# Reading the interface between a minibinder and sulfurtransferase TusC

An isoleucine stands out on a helix of sulfurtransferase TusC, from Alphaproteobacteria. The starting design, a 90-residue minibinder, gathers side chains from its strands and a loop around this residue and also hydrogen-bonds to its backbone.

Target sequence, possibly a single domain of the protein: MSKHILVLARRDVREAIRVAAGLTIRNNSVDFVFMKEAPLAINGKVENHEMFELAEIKPQSLIPGIPDTTPCQNLGALIAKADRVVSF

Starting binder: GPLVTFAADGSPAFLLFERSDPIKVKAFMARQKDDGTVRLTLLSRDGRRKTYTAPADNFRVRYDPDRKIVLLRDENGRVVIRVDLNKEFN

The two are predicted to dock like this:
């Protein structure tokens, strides 16, 4: 049974990305938000951005300047929608 | 970034190939879907995608790094997807 999971990347951004992608393996939907620490960017791409592409995750952000993200406009709505919230 | 590999005895999520590897596949991922299928998605180095789909209620992935072959087996151990990565995106 699929779940809606919200992944919040506060500090351990690399692990947040790995876990978010891994959650989609068993048919969960994942929303992802960069919150505090910016990820490493390599050649204008977030490190390990391939994980977002393959898992079909469209990352959101509360911080500016992160490549290929959209602004998180309503974190409360994402929290209310989620069956689980996981923070890193 | 570095190559991400999942263990051969489980259900791996992703494998990212090194830039030095001679194949055109950059990465692959296997996922279970709620429509009763498993999917293997390949990502090319130039950003193209290709997806293999098979009926299965669960799956395991095996990757043979010498032959560059990915196998997905269903819950009964049957091979439901077999892909030779050397032949993809050519």
């Amino acid at each position: 049974m699929s779940k809606h999971i919200l992944v919040l990347a506060r500090r351990d951004v690399r692990e947040a990305i790995r876990v978010a992608a891994g959650l989609t393996i068993r048919n969960n939907s994942v929303d992802f938000v960069f919150m505090k620490e910016a990820p490493l960017a390599i050649n204008g791409k977030v490190e390990n951005h391939e994980m977002f592409e393959l898992a079909e995750i469209k990352p959101q952000s509360l911080i500016p300047g992160i490549p290929d993200t959209t602004p998180c406009q309503n974190l409360g709505a994402l929290i209310a929608k989620a069956d689980r919230v996981v923070s890193f | 970034g570095p190559l991400v590999t999942f263990a051969a005895d489980g259900s791996p999520a992703f494998l990212l190939f090194e830039r030095s590897d001679p194949i055109k596949v950059k990465a692959f991922m296997a996922r279970q879907k709620d429509d009763g299928t498993v999917r293997l998605t390949l990502l090319s180095r130039d950003g193209r995608r290709k997806t293999y789909t098979a009926p299965a209620d669960n799956f395991r992935v095996r990757y043979d790094p010498d032959r560059k072959i990915v196998l997905l087996r269903d819950e009964n151990g049957r091979v439901v997807i077999r892909v030779d990565l050397n032949k993809e995106f050519n």

Every structure and every shift in binding described here is computed from a model of the interface, and none is measured. Each mutant is made from the template, meaning the best design so far, which at first is the starting binder.

## The strands facing target I25 and L54

Following A13→G, the complex shows essentially unchanged predicted binding. Binder A13, on strand 2, rests its methyl group against target I25, whereas glycine hardly reaches that residue. This small contact seems to contribute little, and the template keeps its alanine.

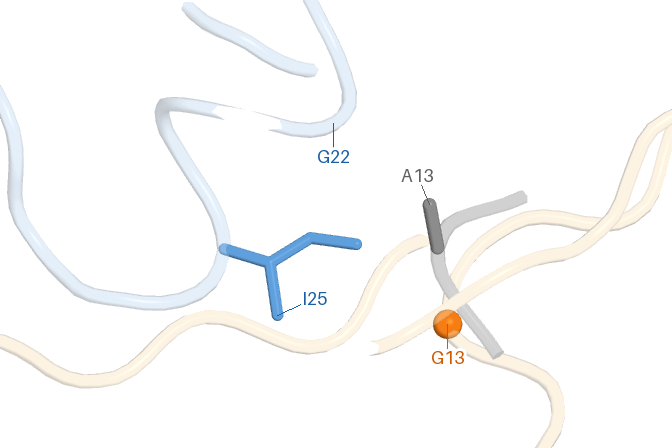
Binder A13→G beside target G22 and I25, with the old side chain in gray, the new one in orange and target residues in blue. Here and below, any dashes link polar atoms that lie close in one sampled model; the text goes by what most predictions agree on, which may be fewer bonds.

In the presence of M29→H, modelled binding appears diminished. Binder M29, on strand 3, lies against a nonpolar patch formed by target A21, I25, L54 and A55. The mutant has no reliable placement, so its contacts are unknown, but a rigid, polar ring is plausibly a poor match for that surface.

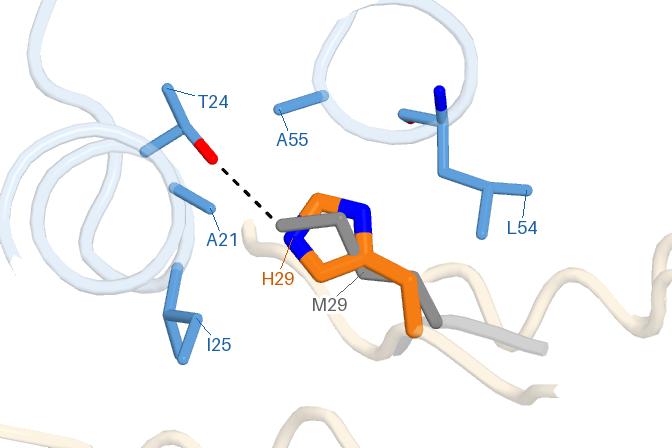
Binder M29→H among target A21, T24, I25, L54 and A55.

The computed affinity of the M29→R mutant declines relative to the template. Arginine is long and flexible like methionine, but it brings a charge to the same nonpolar patch. The cost of stripping water from that charge could explain the decline, although there is no dependable structure to confirm it.

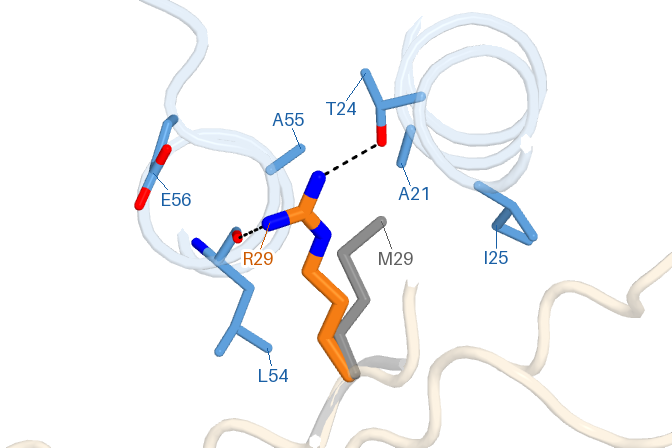
Binder M29→R with target A21, T24, I25, L54, A55 and E56.

The binder is altered by F14→Y/M29→R, and its predicted grip on the target is greatly loosened. In the template, binder F14 on strand 2 presses against target M51 and L54, while the mutant's arrangement is uncertain. The loss is larger than with M29→R alone, which suggests that a hydroxyl on this ring is a further burden, at least alongside the arginine.

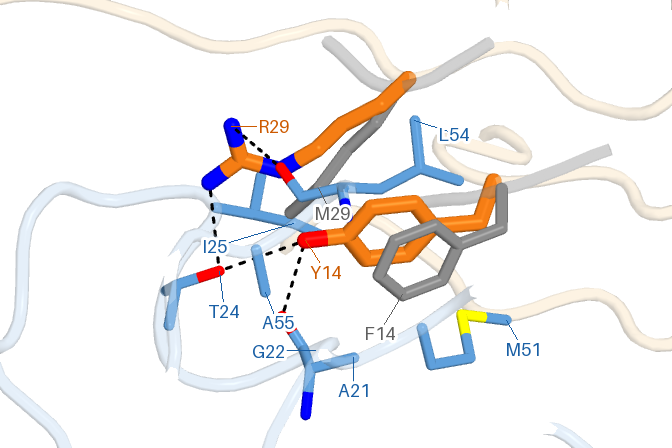
Binder F14→Y/M29→R with target A21, G22, T24, I25, M51, L54 and A55.

## Around target E56, R26 and E50

Following R31→V/L43→F, the modelled complex shows severely impaired binding. Binder R31, on strand 3, lies along target T24, I25 and E56, hydrogen-bonds to the backbone of target A55 and forms a salt bridge with E56. Valine's side chain can supply neither polar interaction. On strand 4, phenylalanine adds bulk where binder L43 meets target E50. The mutant cannot be placed with confidence, and either change could contribute to the loss.

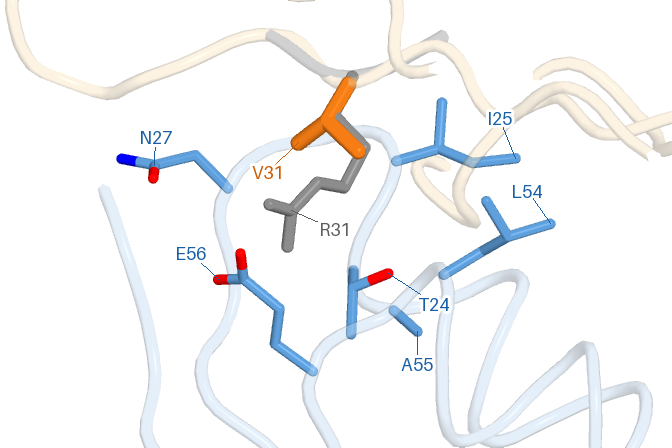
Binder R31→V, laid onto the template's pose, near target T24, I25, N27, L54, A55 and E56.

With A30→I/R31→M present, predicted binding appears weaker. Binder A30 only grazes target I25, and the model does not settle where either new side chain goes. Methionine preserves much of arginine's reach without its charge, so losing the links to target A55 and E56 is a reasonable explanation, though the isoleucine may also matter.

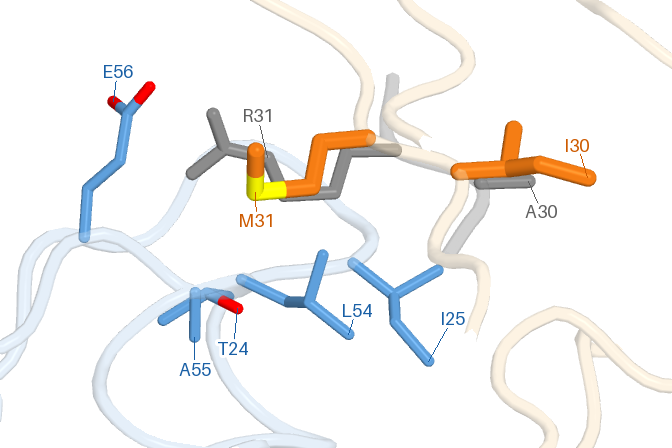
Binder A30→I/R31→M beside target T24, I25, L54, A55 and E56.

In silico, the F59→Y mutant's predicted affinity falls below the template's. Binder F59 sits in a loop, leaning on target I25 and R26 and hydrogen-bonding to R26 through its own backbone. Tyrosine adds only a hydroxyl, which may be hard to accommodate here, but without a trustworthy pose the cause stays open.

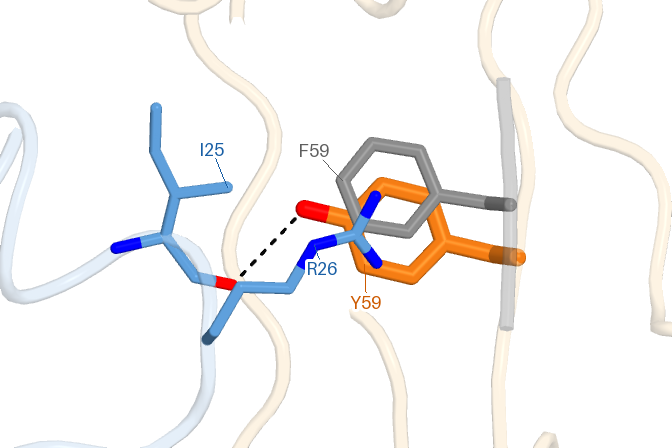
Binder F59→Y next to target I25 and R26.

The binder is altered by M29→I, which is expected to loosen its grip. Isoleucine is nonpolar, like the patch around target A21 and L54 that methionine touches, yet the mutant finds no well-defined position. Hydrophobicity alone therefore seems insufficient. Histidine, arginine and isoleucine are all sizeable, so restricted room could be a shared cause.

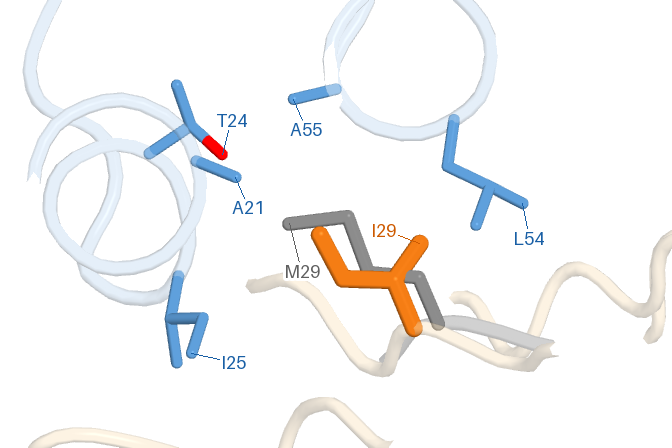
Binder M29→I among target A21, T24, I25, L54 and A55.

Following R31→T/F59→Q, computed binding is impaired. Threonine is short and uncharged, so it cannot replace the salt bridge to target E56, and glutamine gives up the aromatic face that covers target I25 and R26. Both losses are plausible causes, but the new contacts are unresolved and the two effects cannot be separated.

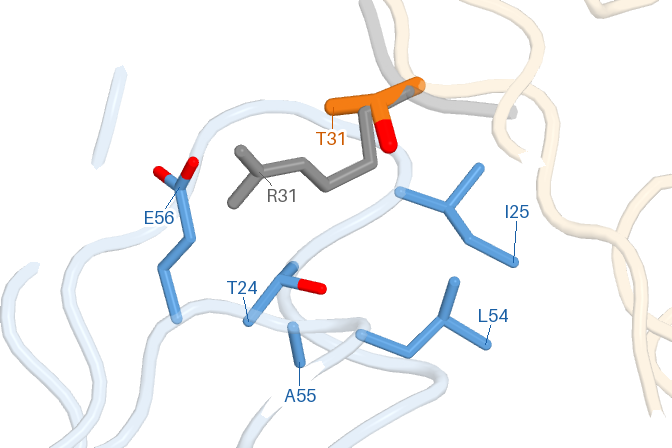
Binder R31→T with target T24, I25, L54, A55 and E56.

In the presence of A27→L/R31→G, predicted binding appears sharply diminished. Binder A27, on strand 3, makes only glancing contact with target L54, and no reliable structure shows whether leucine fits there. Glycine removes the whole side chain that reaches target A55 and E56, and it may also make the strand less stable. The damage could come from either position.

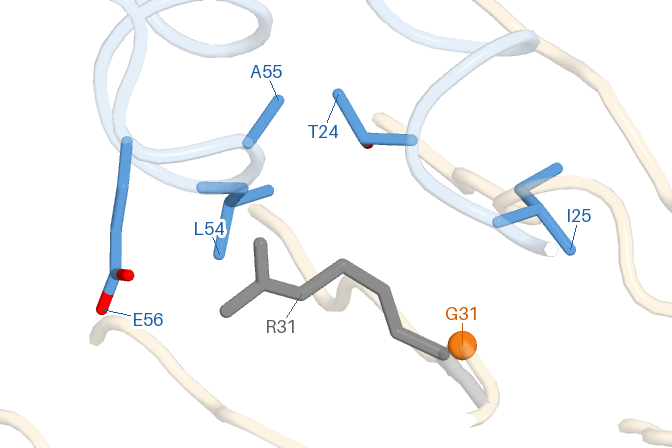
Binder R31→G, superimposed on the template's pose, with target T24, I25, L54, A55 and E56.

The modelled affinity of the K26→M/F59→Y mutant declines relative to the template. Binder K26, on strand 3, touches target E50 and forms a salt bridge with it, which neutral methionine cannot do. The mutant's geometry is uncertain, and because F59→Y is unfavorable by itself, this result does not establish what the salt bridge is worth.

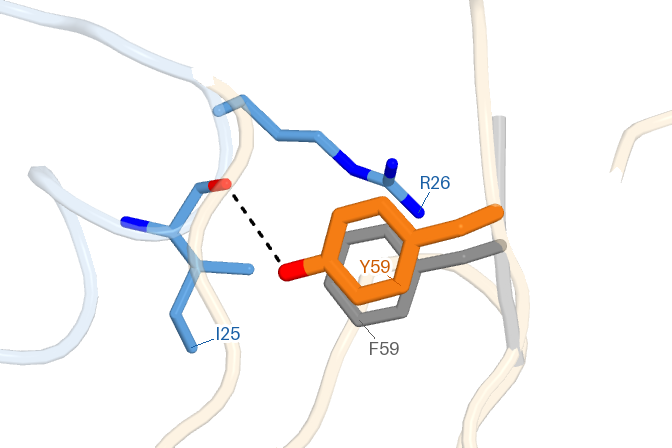
Binder F59→Y, from the double mutant, beside target I25 and R26.

## The helix from target E50 to A55

The binder is altered by M29→A/L43→M. Its predicted grip is thereby tightened, and this mutant becomes the template. Binder A29 keeps only the contact with target L54, while binder M43 extends along target E50, E53 and L54, where leucine meets just E50.

Contacts also shift farther away. On strand 1, binder L3 gains contact with target N48, and binder T5 meets target G22 and hydrogen-bonds to the backbone of target R18. Binder R31, meanwhile, loses its packing against target T24 and I25. One reading is that a smaller residue at binder position 29 lets the sheet settle differently while M43 covers the helix, but neither change is tested alone, so the credit belongs to the pair.

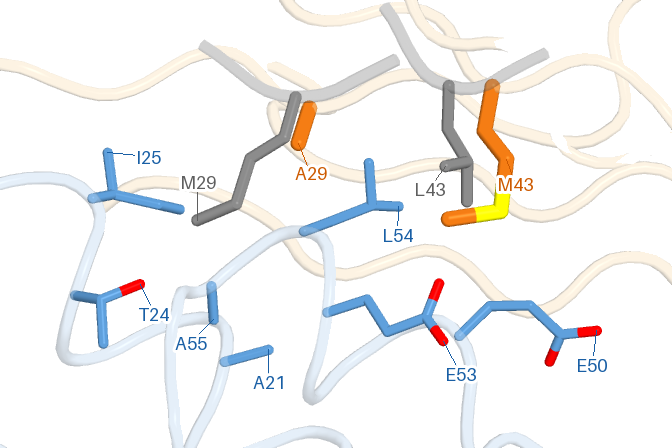
Binder M29→A/L43→M with target A21, T24, I25, E50, E53, L54 and A55.

Following L16→Y, the complex shows poorer predicted binding. In the new template, binder L16 on strand 2 sits against target N48 and E50. Tyrosine keeps E50, trades N48 for target M51 and hydrogen-bonds to the M51 backbone. These contacts do not readily explain the decline, a reminder that an added hydrogen bond need not be a net gain. Leucine stays.

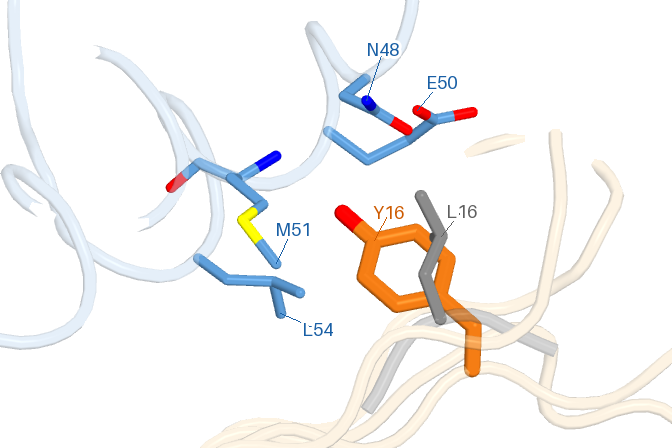
Binder L16→Y near target N48, E50, M51 and L54.

## Target R18 and the rim of the site

In the presence of L3→Y, modelled binding appears greatly enhanced. Binder L3 touches target R18, N48 and M51. Tyrosine retains all of these, adds contact with target R14 and hydrogen-bonds to the backbone of both R14 and R18. The likely advantage is that its ring does leucine's packing while its hydroxyl anchors to the main chain of the helix. The change joins M29→A/L43→M in the template.

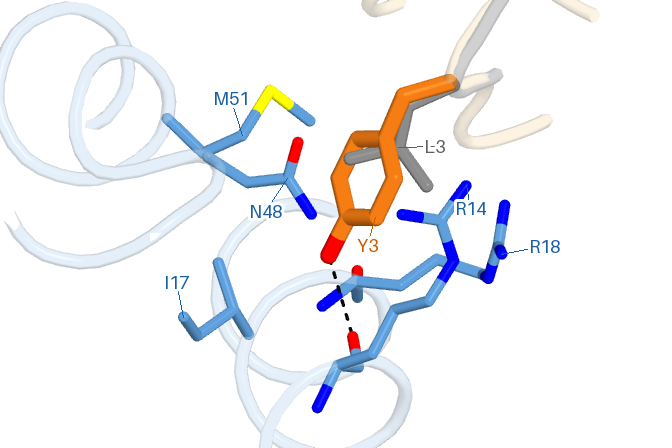
Binder L3→Y among target R14, I17, R18, N48 and M51.

In silico, the Y3→L/A29→I mutant's predicted affinity drops far below the template's. The leucine keeps target N48 and M51 but loses the packing and hydrogen bonds at target R14 and R18. The isoleucine adds target I25 and A55 to alanine's contact with L54, yet binder F14 parts from I25 and binder T5 loses its hold on R18. Removing the tyrosine may account for much of the loss. Renewed bulk at binder position 29 could also displace the sheet, though this mutant does not isolate that effect.

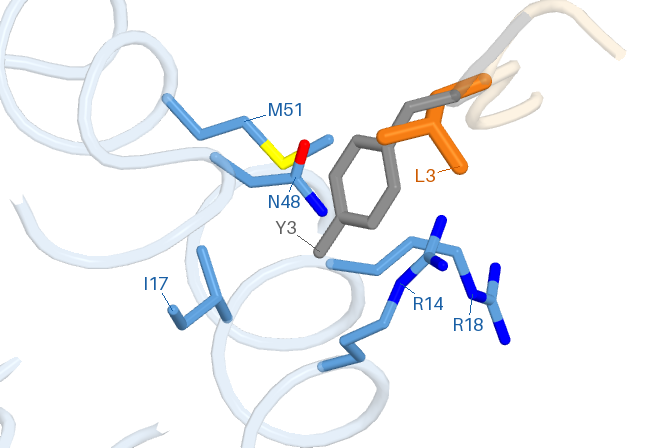
Binder Y3→L with target R14, I17, R18, N48 and M51.

The binder is altered by L16→V/N58→Y, and its computed grip is much looser. Valine may be too short to match leucine's contacts with target N48 and E50. Binder N58, in a loop, hydrogen-bonds to target R26, and a bulky ring may disturb that pairing. With no credible pose for the mutant, both explanations remain inferences.

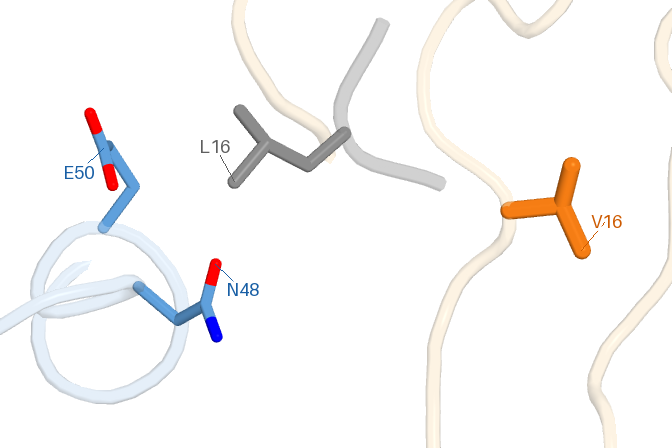
Binder L16→V, laid onto the template's pose, beside target N48 and E50.

Following A30→I/R31→Y, predicted binding is heavily impaired. In this template, binder A30 still only brushes target I25, while binder R31 hydrogen-bonds to target T24 and the A55 backbone, rests on A55 and pairs with the charge of target E56. The mutant's contacts cannot be assigned, but tyrosine cannot form that salt bridge. Every mutant lacking this arginine fares worse, which points to its importance, although each also carries a second change.

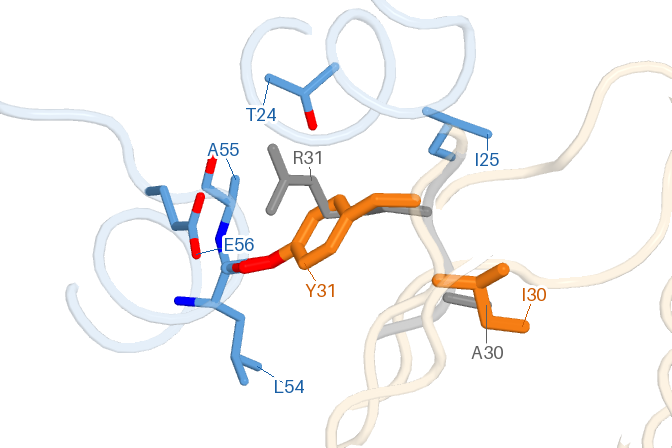
Binder A30→I/R31→Y with target T24, I25, L54, A55 and E56.

With T5→E present, modelled binding appears strongly diminished. Glutamate keeps threonine's contacts with target R18 and G22, but exchanges the hydrogen bond to the R18 backbone for a salt bridge with its side chain. Nearby, the backbone of binder V4 loses its hydrogen bond to R18, and binder Y3 loses both its packing and its hydrogen bond at target R14. Binder R31 gains some contact with target E56. The new charge pair apparently cannot repay the disruption along strand 1, and threonine stays.

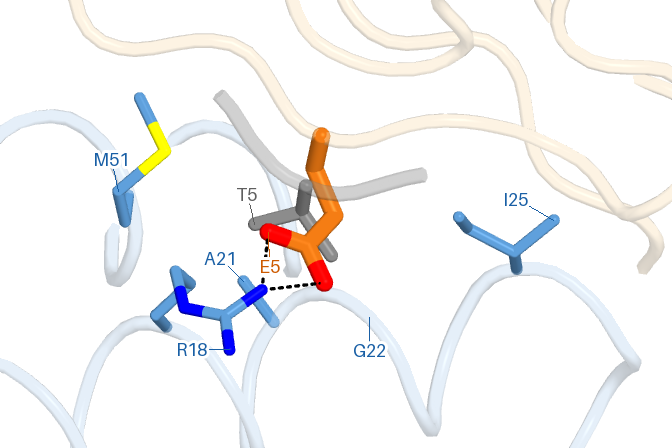
Binder T5→E near target R18, A21, G22, I25 and M51.

## The interface as a whole

The best design carries L3→Y/M29→A/L43→M. It is predicted to bind far better than the starting binder, and its interface is modelled with confidence.

Its sequence: GPYVTFAADGSPAFLLFERSDPIKVKAFAARQKDDGTVRLTLMSRDGRRKTYTAPADNFRVRYDPDRKIVLLRDENGRVVIRVDLNKEFN

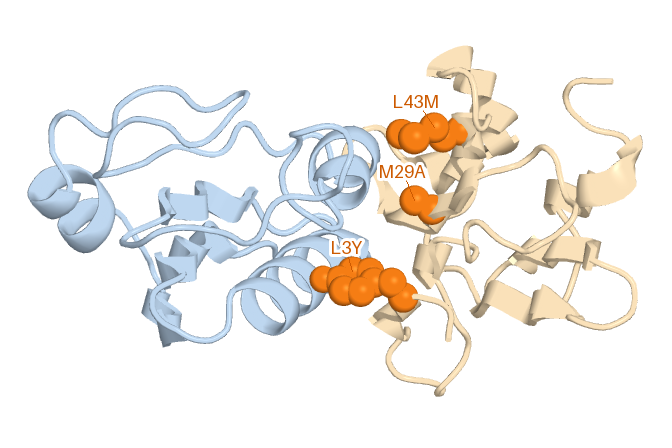
The whole complex, with the target in pale blue, the binder in pale orange and the side chains changed by L3→Y/M29→A/L43→M as orange spheres.

The predictions favor a binder that covers the nonpolar middle of this site and makes well-placed polar contacts around it. The clearest gain from a single change comes from tyrosine at binder position 3, which combines packing with hydrogen bonds to the target backbone at R14 and R18. Beside it, binder position 5 does better with a small hydrogen-bonding threonine than with glutamate. In the middle, the favored combination is a small alanine at binder position 29 and a flexible methionine at 43, with binder F14 spreading its ring across target A21, I25, M51, L54 and A55.

At the rim, the predictions support keeping binder R31 for its reach and charge toward target E56, binder F59 against target I25 and R26, and binder L16 against target N48 and E50. The best design also has salt bridges from binder K26, K33 and R49 to target E50, E56 and E53 respectively, and a hydrogen bond from binder N58 to target R26, though none of these is tested in isolation.

On the binder, the predictions disfavor histidine, arginine or isoleucine at position 29, tyrosine at 16 or 59, glutamate at 5, and every tested combination that removes R31. They also argue against accepting a new hydrogen bond or salt bridge without checking which existing contacts it displaces.